The target is an HTH crp-type domain-containing protein from Eubacteriales.

Target sequence: MLTHKIEHMAQKNTRDKLLSYLSMEAEKSGSAEFRIPFNRQQLADYLSVDRSAMSRELSHMKEEGILEYQRNRFRLISPRISS

Starting nanobody binder, numbered sequentially along the chain: QVQLQESGGGLVQAGGSLRLSCAASGRTSSILFMGWFRQAPGTEREFVAAINVIFGITYYADSVKGRFTISIDKAKNTVYLQMNSLKPEDTAVYYCAAITIGNRRREFEYWGQGTQVTVSS

Structure prediction before any mutation:
């Protein structure tokens, strides 16, 4: 019970840091598709998170359908608006 | 799984302002987008505005850009539509809508009951 709560809180922290960073980069680029100036290790260092945990969280977000990525390129999923 | 309740509609003079609210309940942690559509009698429902609740990216129909602003209070699971410089052609029933995480179609799938906005000339 306690171990799962600690692990959940750590995953939430990593996810929150990733979302905050990616949101900032999307806003700076003015586009739902953008590149970041980091590889995975550099990004993990910049965000002060564990690299493996970060990579797993990115994979979870991709599986959830909230973003796509390839290397340092990211694409935020857009709604289908056409009627 | 997700329920949406709009409020804030009413009668307003042209040039006036209204603020619509849409409170989400149920499995709100699964919501990816929230937005607004509107429908006037005898017309098809049209897109007004939407927000990505995770990244904060906003989307607007051309007809409302510069006049309407969508925003979200994540703590309350509530999205707002601030409507300024209202025109008679903005008269419609406004519907709140949502897309949840995992929706491969990326189409709005949950809908509120609607709130009437009437703009008099």
């Amino acid at each position: 019970m306690l171990t799962h709560k600690i692990e959940h809180m750590a995953q939430k922290n990593t996810r929150d840091k990733l979302l905050s960073y990616l949101s900032m980069e999307a806003e700076k680029s003015g586009s739902a598709e953008f590149r970041i100036p980091f590889n995975r290790q550099q990004l993990a260092d910049y965000l002060s998170v564990d690299r493996s945990a970060m990579s797993r969280e990115l994979s979870h977000m991709k599986e959830e359908g909230i973003l796509e990525y390839q290397r340092n390129r990211f694409r935020l999923i857009s709604p289908r608006i056409s009627s | 799984q997700v329920q949406l309740q709009e409020s804030g509609g009413g009668l307003v003079q042209a040039g006036g302002s209204l603020r619509l609210s849409c409170a989400a309940s149920g499995r709100t942690s699964s919501i990816l987008f929230m937005g607004w559509f509107r429908q006037a009698p005898g017309t098809e429902r049209e897109f007004v505005a939407a927000i990505n609740v995770i990244f904060g990216i906003t989307y607007y129909a051309d007809s409302v850009k510069g006049r309407f602003t969508i925003s979200i209070d994540k703590a309350k699971n509530t999205v707002y539509l601030q409507m300024n410089s209202l025109k008679p052609e903005d008269t419609a029933v406004y519907y709140c809508a949502a897309i949840t995480i995992g929706n491969r179609r990326r189409e709005f799938e949950y809908w509120g009951q609607g709130t009437q906005v009437t703009v008099s000339s």

All structures and binding changes here come from computational prediction for each variant, and none has been measured.

## Round 1: Phe55Asn

Problem: Estimate whether Phe55Asn, in the binder's CDR2, improves, impairs, or maintains binding.

Solution: It likely impairs binding severely, so the starting design stays. Phe55 rests against the target's helical Leu19 and Ser23 and its strand residue Leu76. With asparagine, the binder cannot be placed reliably. A small polar amide is probably a poor substitute for a broad ring among these leucines.

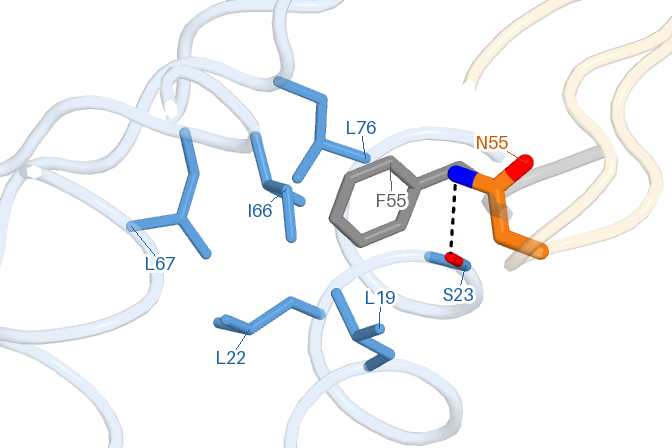
Phe55Asn near target Leu19, Ser23 and Leu76, with the old side chain gray, the new one orange and target residues blue. The close-ups each come from a single predicted structure, whose polar contacts are dashed; the discussion ignores those that don't recur across predictions.

## Round 2: Leu32Ile

Problem: What happens to predicted affinity when Leu32Ile is introduced into CDR1?

Solution: Predicted affinity falls, and Leu32 is kept. Both side chains touch the target's loop residue Ile66, so the contacts do not explain the drop. Isoleucine branches closer to the backbone, which may suit this part of CDR1 less well.

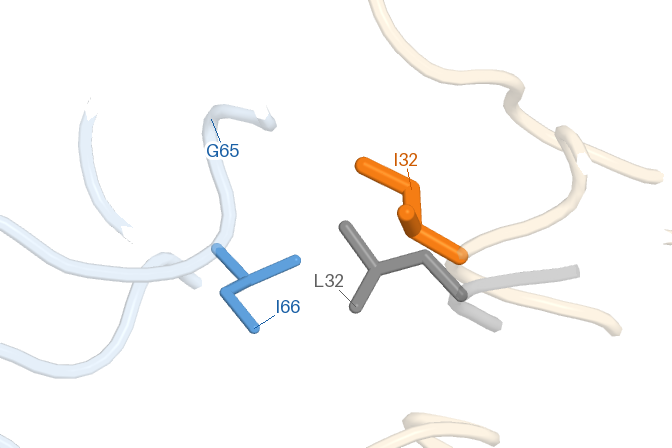
Leu32Ile beside target Gly65 and Ile66.

## Round 3: Phe55Leu

Problem: True or false: with Phe55Leu, the binder is predicted to bind less well than the best design so far.

Solution: True; it is predicted to bind far less well, and Phe55 stays. No dependable complex emerges once the ring against target Leu19, Ser23 and Leu76 is gone. Leucine is also nonpolar, so hydrophobicity alone seems insufficient here.

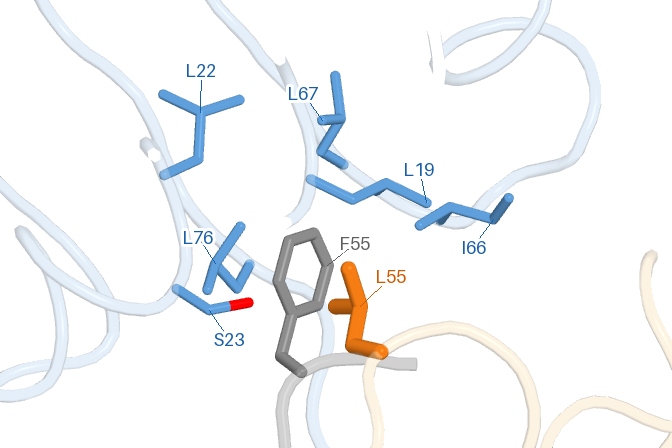
Phe55Leu near target Leu19, Ser23 and Leu76.

## Round 4: Arg106Tyr

Problem: Estimate whether Arg106Tyr, in CDR3, improves, impairs, or maintains binding.

Solution: It likely improves binding and is carried forward. Arg106 lies against target Ile77 and Pro79 and hydrogen-bonds to the backbone of Ser78. Tyrosine instead lies against target Gly65 and Ile77 and hydrogen-bonds to the backbone of Gly65. The main-chain bond to target Arg80 survives.

Elsewhere, binder Tyr59 gains a hydrogen bond to target Ser78, and binder Arg104 to the backbone of target Glu63. A rigid ring with a polar tip may bridge these target loops better than a flexible, charged chain.

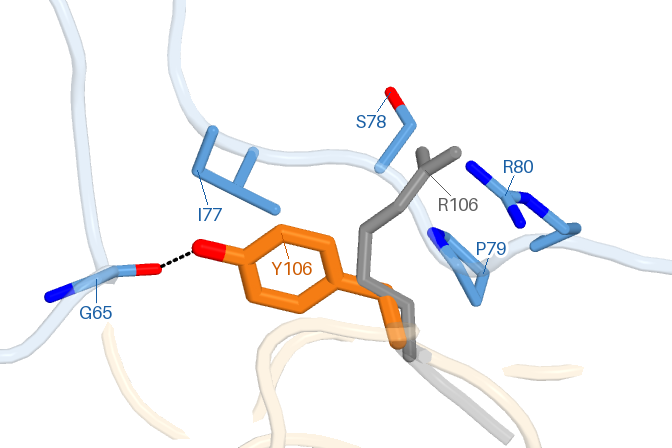
Arg106Tyr among target Gly65, Ile77, Ser78, Pro79 and Arg80.

## Round 5: Tyr106Asn

Problem: What happens to predicted affinity when Tyr106Asn is introduced?

Solution: Predicted affinity falls, so Tyr106 remains. Asparagine keeps the main-chain bond to target Arg80 but loses the contacts with Gly65 and Ile77. Binder Tyr59 also loses its bond to target Ser78. Asparagine can form hydrogen bonds, but is probably too short to reach as tyrosine does.

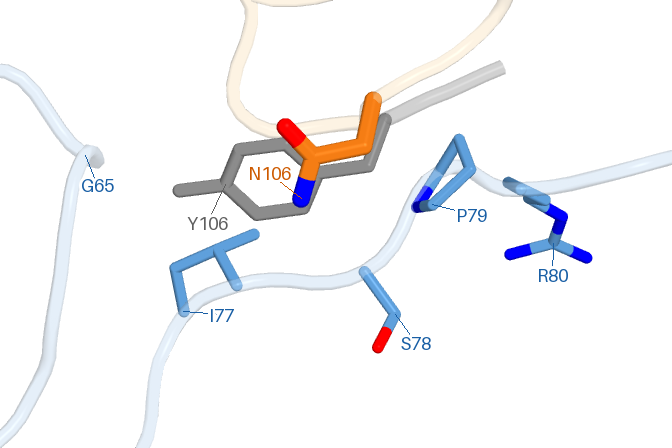
Tyr106Asn near target Gly65, Ile77 and Arg80.

## Round 6: Ile54Gly

Problem: True or false: with Ile54Gly, in CDR2, the binder is predicted to bind less well than the best design so far.

Solution: True; predicted binding is much weaker, and Ile54 stays. Isoleucine nestles against target Leu19 and Ile66, whereas glycine only grazes Leu19. Binder Phe55, Tyr59 and Ile101 also lose contacts with target Ser23, Ser78 and Ile66, respectively. Removing the side chain probably leaves a nonpolar gap and loosens the loop.

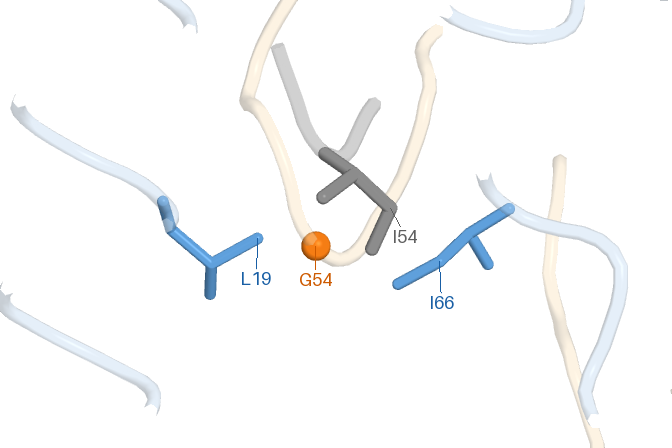
Ile54Gly beside target Leu19 and Ile66.

## Round 7: Ile101Arg

Problem: Estimate whether Ile101Arg, in CDR3, improves, impairs, or maintains binding.

Solution: It likely impairs binding and is dropped. Ile101 touches target Glu64 and Ile66, while arginine touches only Glu64 and forms no salt bridge despite the opposite charges. Binder Phe55 also loses target Ser23, and binder Tyr59 loses target Ser78. Nonpolar cover for target Ile66 appears more useful than a positive charge here.

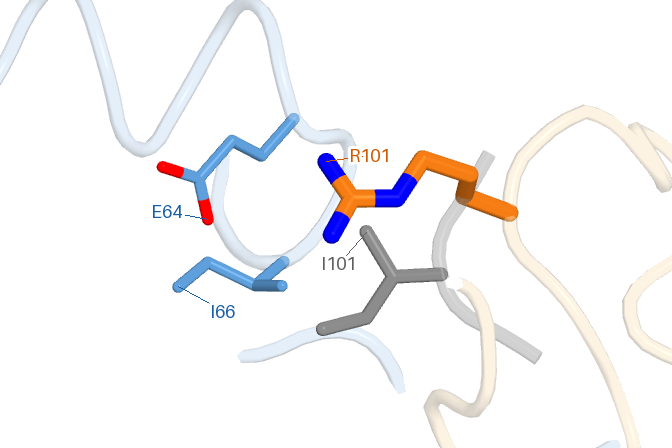
Ile101Arg beside target Glu64 and Ile66.

## Round 8: Phe55Asn

Problem: What happens to predicted affinity when Phe55Asn is introduced into the design carrying Tyr106?

Solution: Predicted affinity falls steeply, and Phe55 is retained. Here the ring contacts target Ile66 as well as Leu19, Ser23 and Leu76. Asparagine again leaves the binder's position uncertain, suggesting that the gain in CDR3 cannot make up for the missing ring.

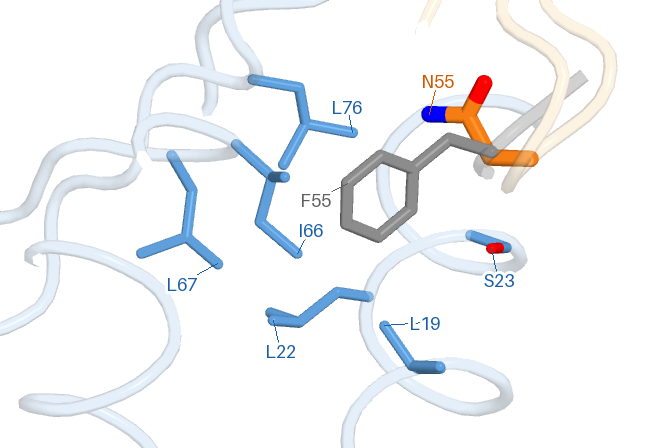
Phe55Asn, overlaid on the earlier design's pose, near target Leu19, Ser23, Ile66 and Leu76.

## Round 9: Ile99Phe

Problem: True or false: with Ile99Phe, in CDR3, the binder is predicted to bind less well than the best design so far.

Solution: False; it is predicted to bind better, and Phe99 joins Tyr106. Isoleucine meets only target Pro79, while phenylalanine covers Ser78 too. Aromatic faces often sit well against proline, which may help here.

The surrounding interface also shifts. Binder Leu32 reaches target Ile77, and binder Ile57 moves from target Leu76 to the helical Ser23 and Glu27. Binder Phe55 stops packing against target Ser23, and binder Tyr59 loses its bond to target Ser78. The gain may partly reflect this reseating.

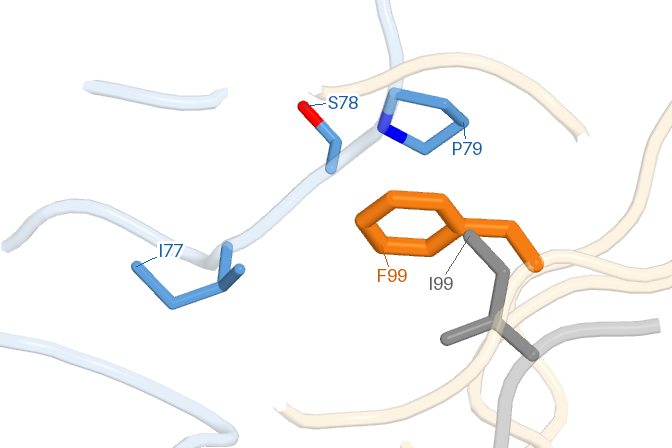
Ile99Phe beside target Ile77, Ser78 and Pro79.

## Round 10: Leu32Asn

Problem: Estimate whether Leu32Asn improves, impairs, or maintains binding.

Solution: It likely maintains binding, and with no clear gain Leu32 stays. Leucine's nonpolar contacts with target Ile66 and Ile77 give way to a hydrogen bond to the backbone of Ile77. That trade may be roughly even. Asparagine also resembles leucine in shape, which may matter more here than polarity.

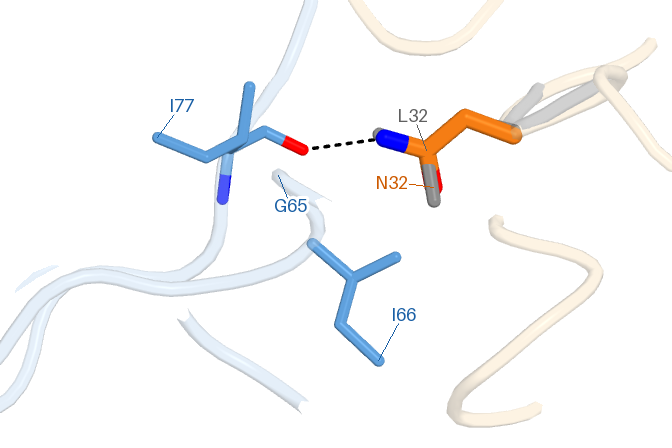
Leu32Asn near target Gly65, Ile66 and Ile77.

## Round 11: Phe99Trp

Problem: What happens to predicted affinity when Phe99Trp is introduced?

Solution: Predicted affinity falls sharply, so Phe99 remains. Tryptophan keeps target Ser78 and Pro79 and adds Ile77, and binder Ile54, Phe55 and Tyr59 pick up contacts with target Leu19, Ser23 and Ser78, respectively. However, binder Leu32 loses target Ile77, and Phe55 loses target Leu22 and a backbone hydrogen bond to Ser23. The bulkier ring may push the binder out of its favored position, so added contacts need not mean a better fit.

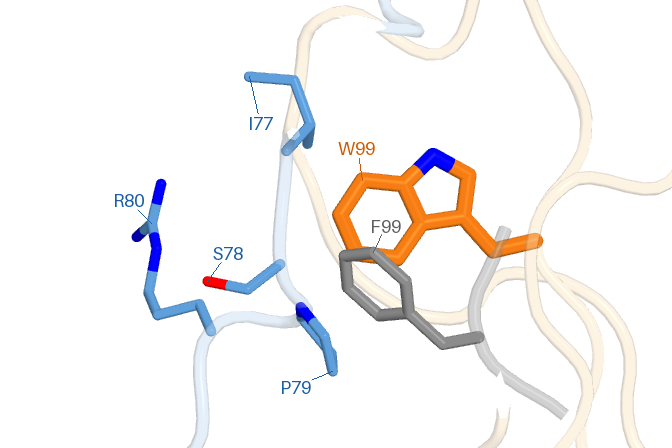
Phe99Trp along target Ile77, Ser78, Pro79 and Arg80.

## Round 12: Phe33Pro

Problem: True or false: with Phe33Pro, in CDR1, the binder is predicted to bind less well than the best design so far.

Solution: True; the predicted loss is large, and Phe33 is kept. Its ring lies against target Ser78 and Pro79, and the proline variant yields no trustworthy binding arrangement. Proline both removes the aromatic surface and constrains the backbone, and either could be responsible.

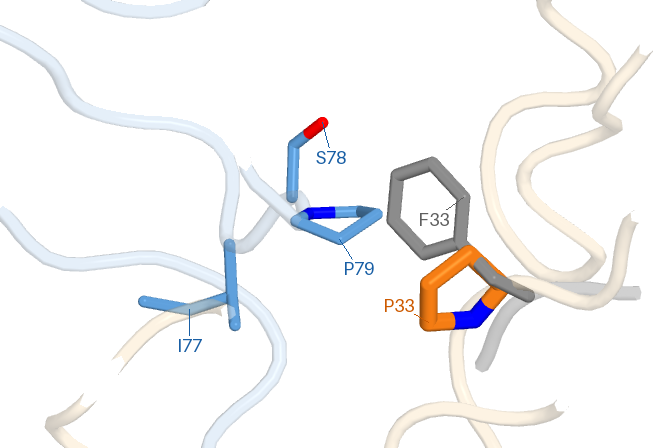
Phe33Pro near target Ile77, Ser78 and Pro79.

## Round 13: Gly56Lys

Problem: Estimate whether Gly56Lys, in CDR2, improves, impairs, or maintains binding.

Solution: It likely improves binding, and Lys56 is carried forward with Phe99 and Tyr106. Neither glycine nor lysine makes a lasting contact with the target, so contacts do not explain the gain. Replacing glycine might steady the loop between binder Phe55 and Ile57, but that is conjecture.

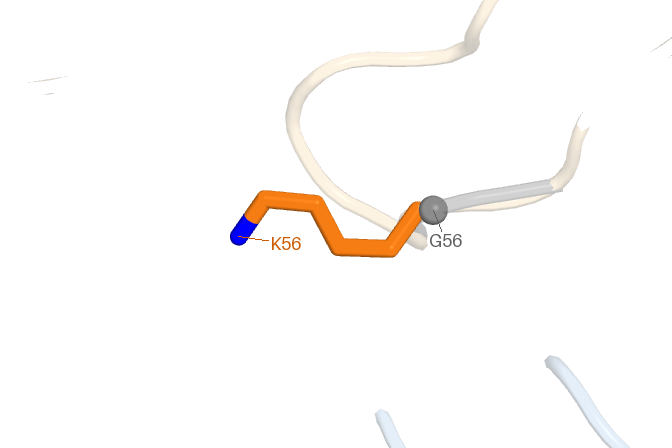
Gly56Lys, with no target residue close enough to be drawn.

## Round 14: Phe99Ile

Problem: What happens to predicted affinity when Phe99Ile is introduced into the design carrying Lys56?

Solution: Predicted affinity falls, and Phe99 stays. Isoleucine keeps target Pro79 but gives up Ser78. Binder Leu32 loses target Ile77, and binder Ile57 loses target Ser23 and Glu27, undoing the gains of round 9. New contacts from binder Ile54 to target Leu19 and from binder Tyr59 to target Ser78 and Pro79 apparently do not compensate.

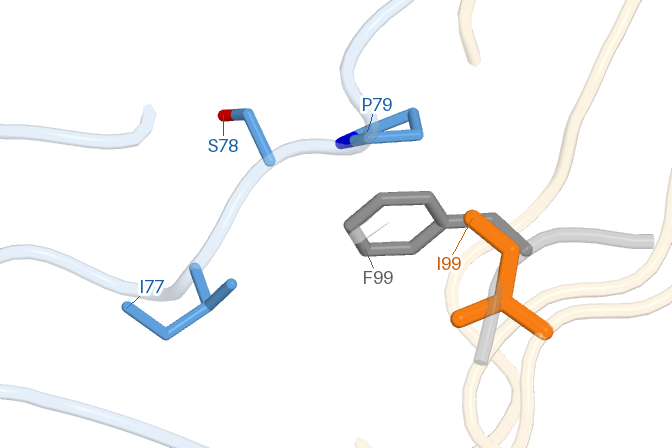
Phe99Ile beside target Ile77, Ser78 and Pro79.

## Round 15: Leu32Asn

Problem: True or false: with Leu32Asn added alongside Lys56, the binder is predicted to bind less well than the best design so far.

Solution: False; it is predicted to bind about as well, and Leu32 stays. Leucine contacts target Ile66 and Ile77, whereas asparagine now merely brushes Gly65 and Ile77, without the hydrogen bond seen in round 10. Binder Tyr106 comes into contact with target Ile77, perhaps offsetting the loss. Leucine's own contacts appear dispensable.

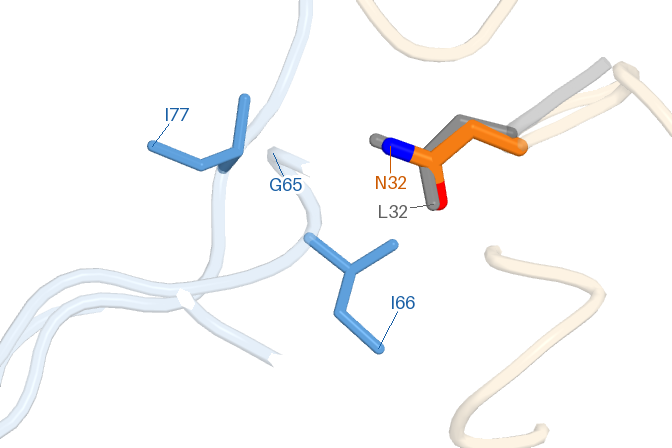
Leu32Asn near target Gly65, Ile66 and Ile77.

## Round 16: Phe99Leu

Problem: Estimate whether Phe99Leu improves, impairs, or maintains binding.

Solution: It likely impairs binding greatly and is discarded. Leucine reaches target Pro79 but not Ser78. Binder Leu32 again loses target Ile77, and binder Ile57 slips from target Ser23 and Glu27 back to Leu76. Binder Ile54 regains target Leu19, and binder Tyr59 its bond to target Ser78. The site seems to favor a flat ring of moderate size, though the contacts leave unclear why the drop is larger than with isoleucine.

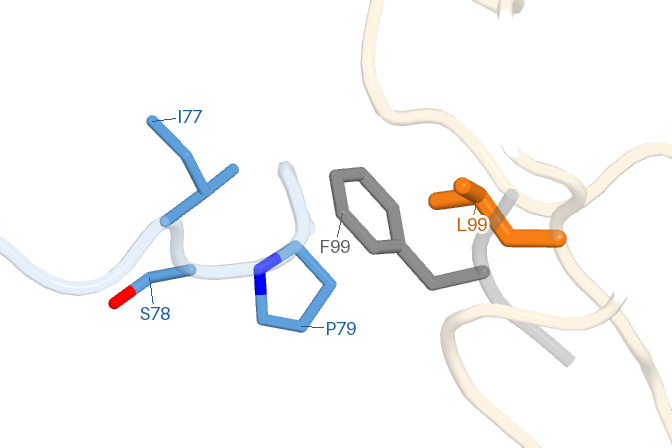
Phe99Leu beside target Ile77, Ser78 and Pro79.

## Round 17: Ile57Gln

Problem: What happens to predicted affinity when Ile57Gln is introduced into CDR2?

Solution: Predicted affinity falls, so Ile57 remains. Glutamine keeps isoleucine's contacts with target Ser23 and Glu27, adds Ala26 and hydrogen-bonds to the backbone of Ser23. These additions do not account for a loss. Possibly, immobilizing a flexible polar chain and stripping away its water costs more than the new bond returns.

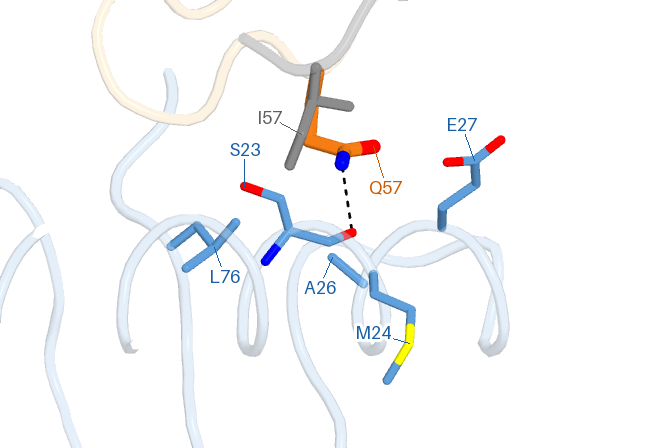
Ile57Gln near target Ser23, Ala26 and Glu27.

## Round 18: Phe55Tyr

Problem: True or false: with Phe55Tyr, the binder is predicted to bind less well than the best design so far.

Solution: True; predicted binding is far weaker, and Phe55 stays. Phenylalanine now sits among target Leu19, Leu22, Ile66 and Leu76, with a backbone hydrogen bond to Ser23. Tyrosine adds only a hydroxyl, yet the complex can no longer be modelled with confidence. This nonpolar pocket probably lacks room or a bonding partner for that group.

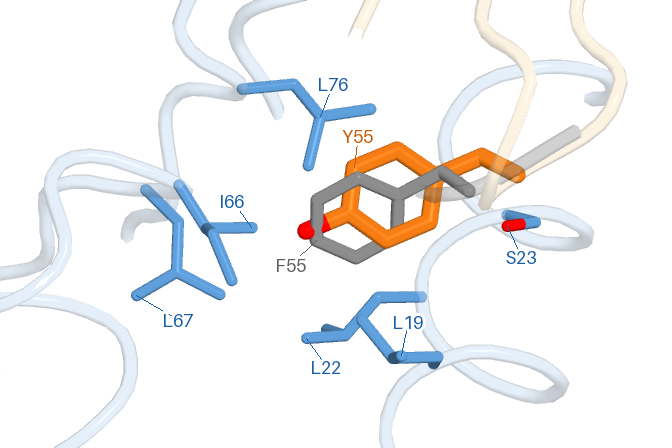
Phe55Tyr near target Leu19, Leu22, Ser23, Ile66 and Leu76.

## Round 19: Phe55Ile

Problem: Estimate whether Phe55Ile improves, impairs, or maintains binding.

Solution: It likely impairs binding severely, and Phe55 is retained. Without the ring among target Leu19, Leu22, Ile66 and Leu76, no reliable placement is found. Together with the asparagine, leucine and tyrosine variants, this suggests that the pocket needs both phenylalanine's shape and its nonpolar character.

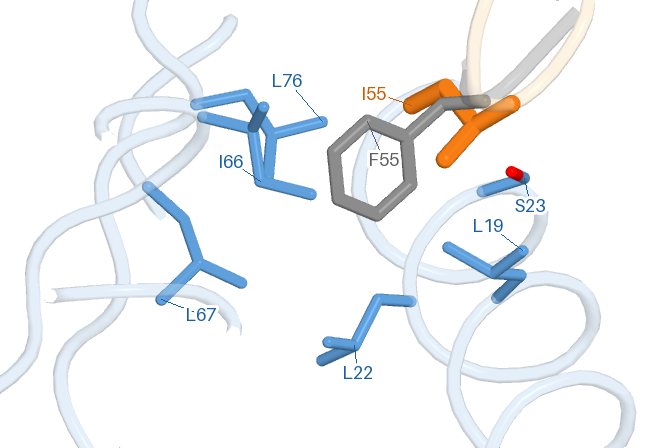
Phe55Ile, overlaid on the earlier design's pose, near target Leu19, Leu22, Ile66 and Leu76.

## What the predictions favor

The best design overall carries Gly56Lys/Ile99Phe/Arg106Tyr. It has a confidently modelled interface and is predicted to bind far better than the starting nanobody.

Final sequence: QVQLQESGGGLVQAGGSLRLSCAASGRTSSILFMGWFRQAPGTEREFVAAINVIFKITYYADSVKGRFTISIDKAKNTVYLQMNSLKPEDTAVYYCAAFTIGNRRYEFEYWGQGTQVTVSS

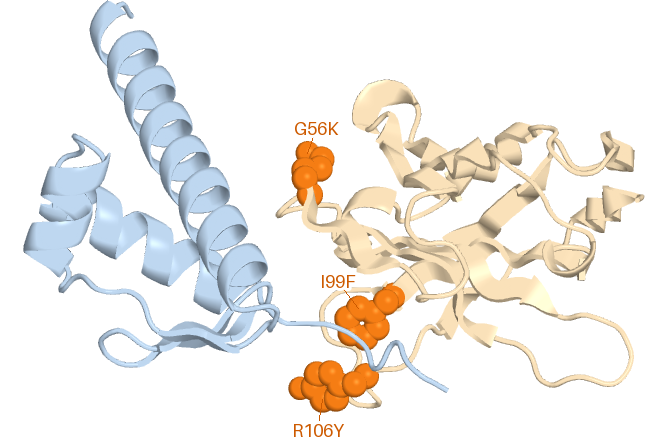
The whole final complex, with the target pale blue, the binder pale orange and the side chains of Gly56Lys/Ile99Phe/Arg106Tyr as orange spheres.

The predictions favor closely fitted nonpolar side chains in two regions. In the target pocket formed by Leu19, Leu22, Ile66 and Leu76, they favor phenylalanine at binder position 55. Isoleucines at binder positions 54 and 101 cover target Ile66, and another at 57 rests on the helix at target Ser23 and Glu27.

Against target Ser78 and Pro79, they favor phenylalanine at binder positions 33 and 99. At 106, tyrosine is preferred over arginine or asparagine, although its only steady contact in the final model is the main-chain bond to target Arg80. Binder Phe108 against target Pro79, binder Phe47 and Tyr59 against target Ile81, and the salt bridge from binder Glu107 to target Arg80 complete the interface, but these positions are untested. Lysine is favored over glycine at binder position 56 without a contact to explain it, and position 32 accepts leucine or asparagine more readily than isoleucine.

The predictions argue against smaller or more polar replacements for binder Phe55, aliphatic or oversized side chains at 99, glycine at 54, proline at 33, and trading the isoleucines at 57 and 101 for long polar or charged chains.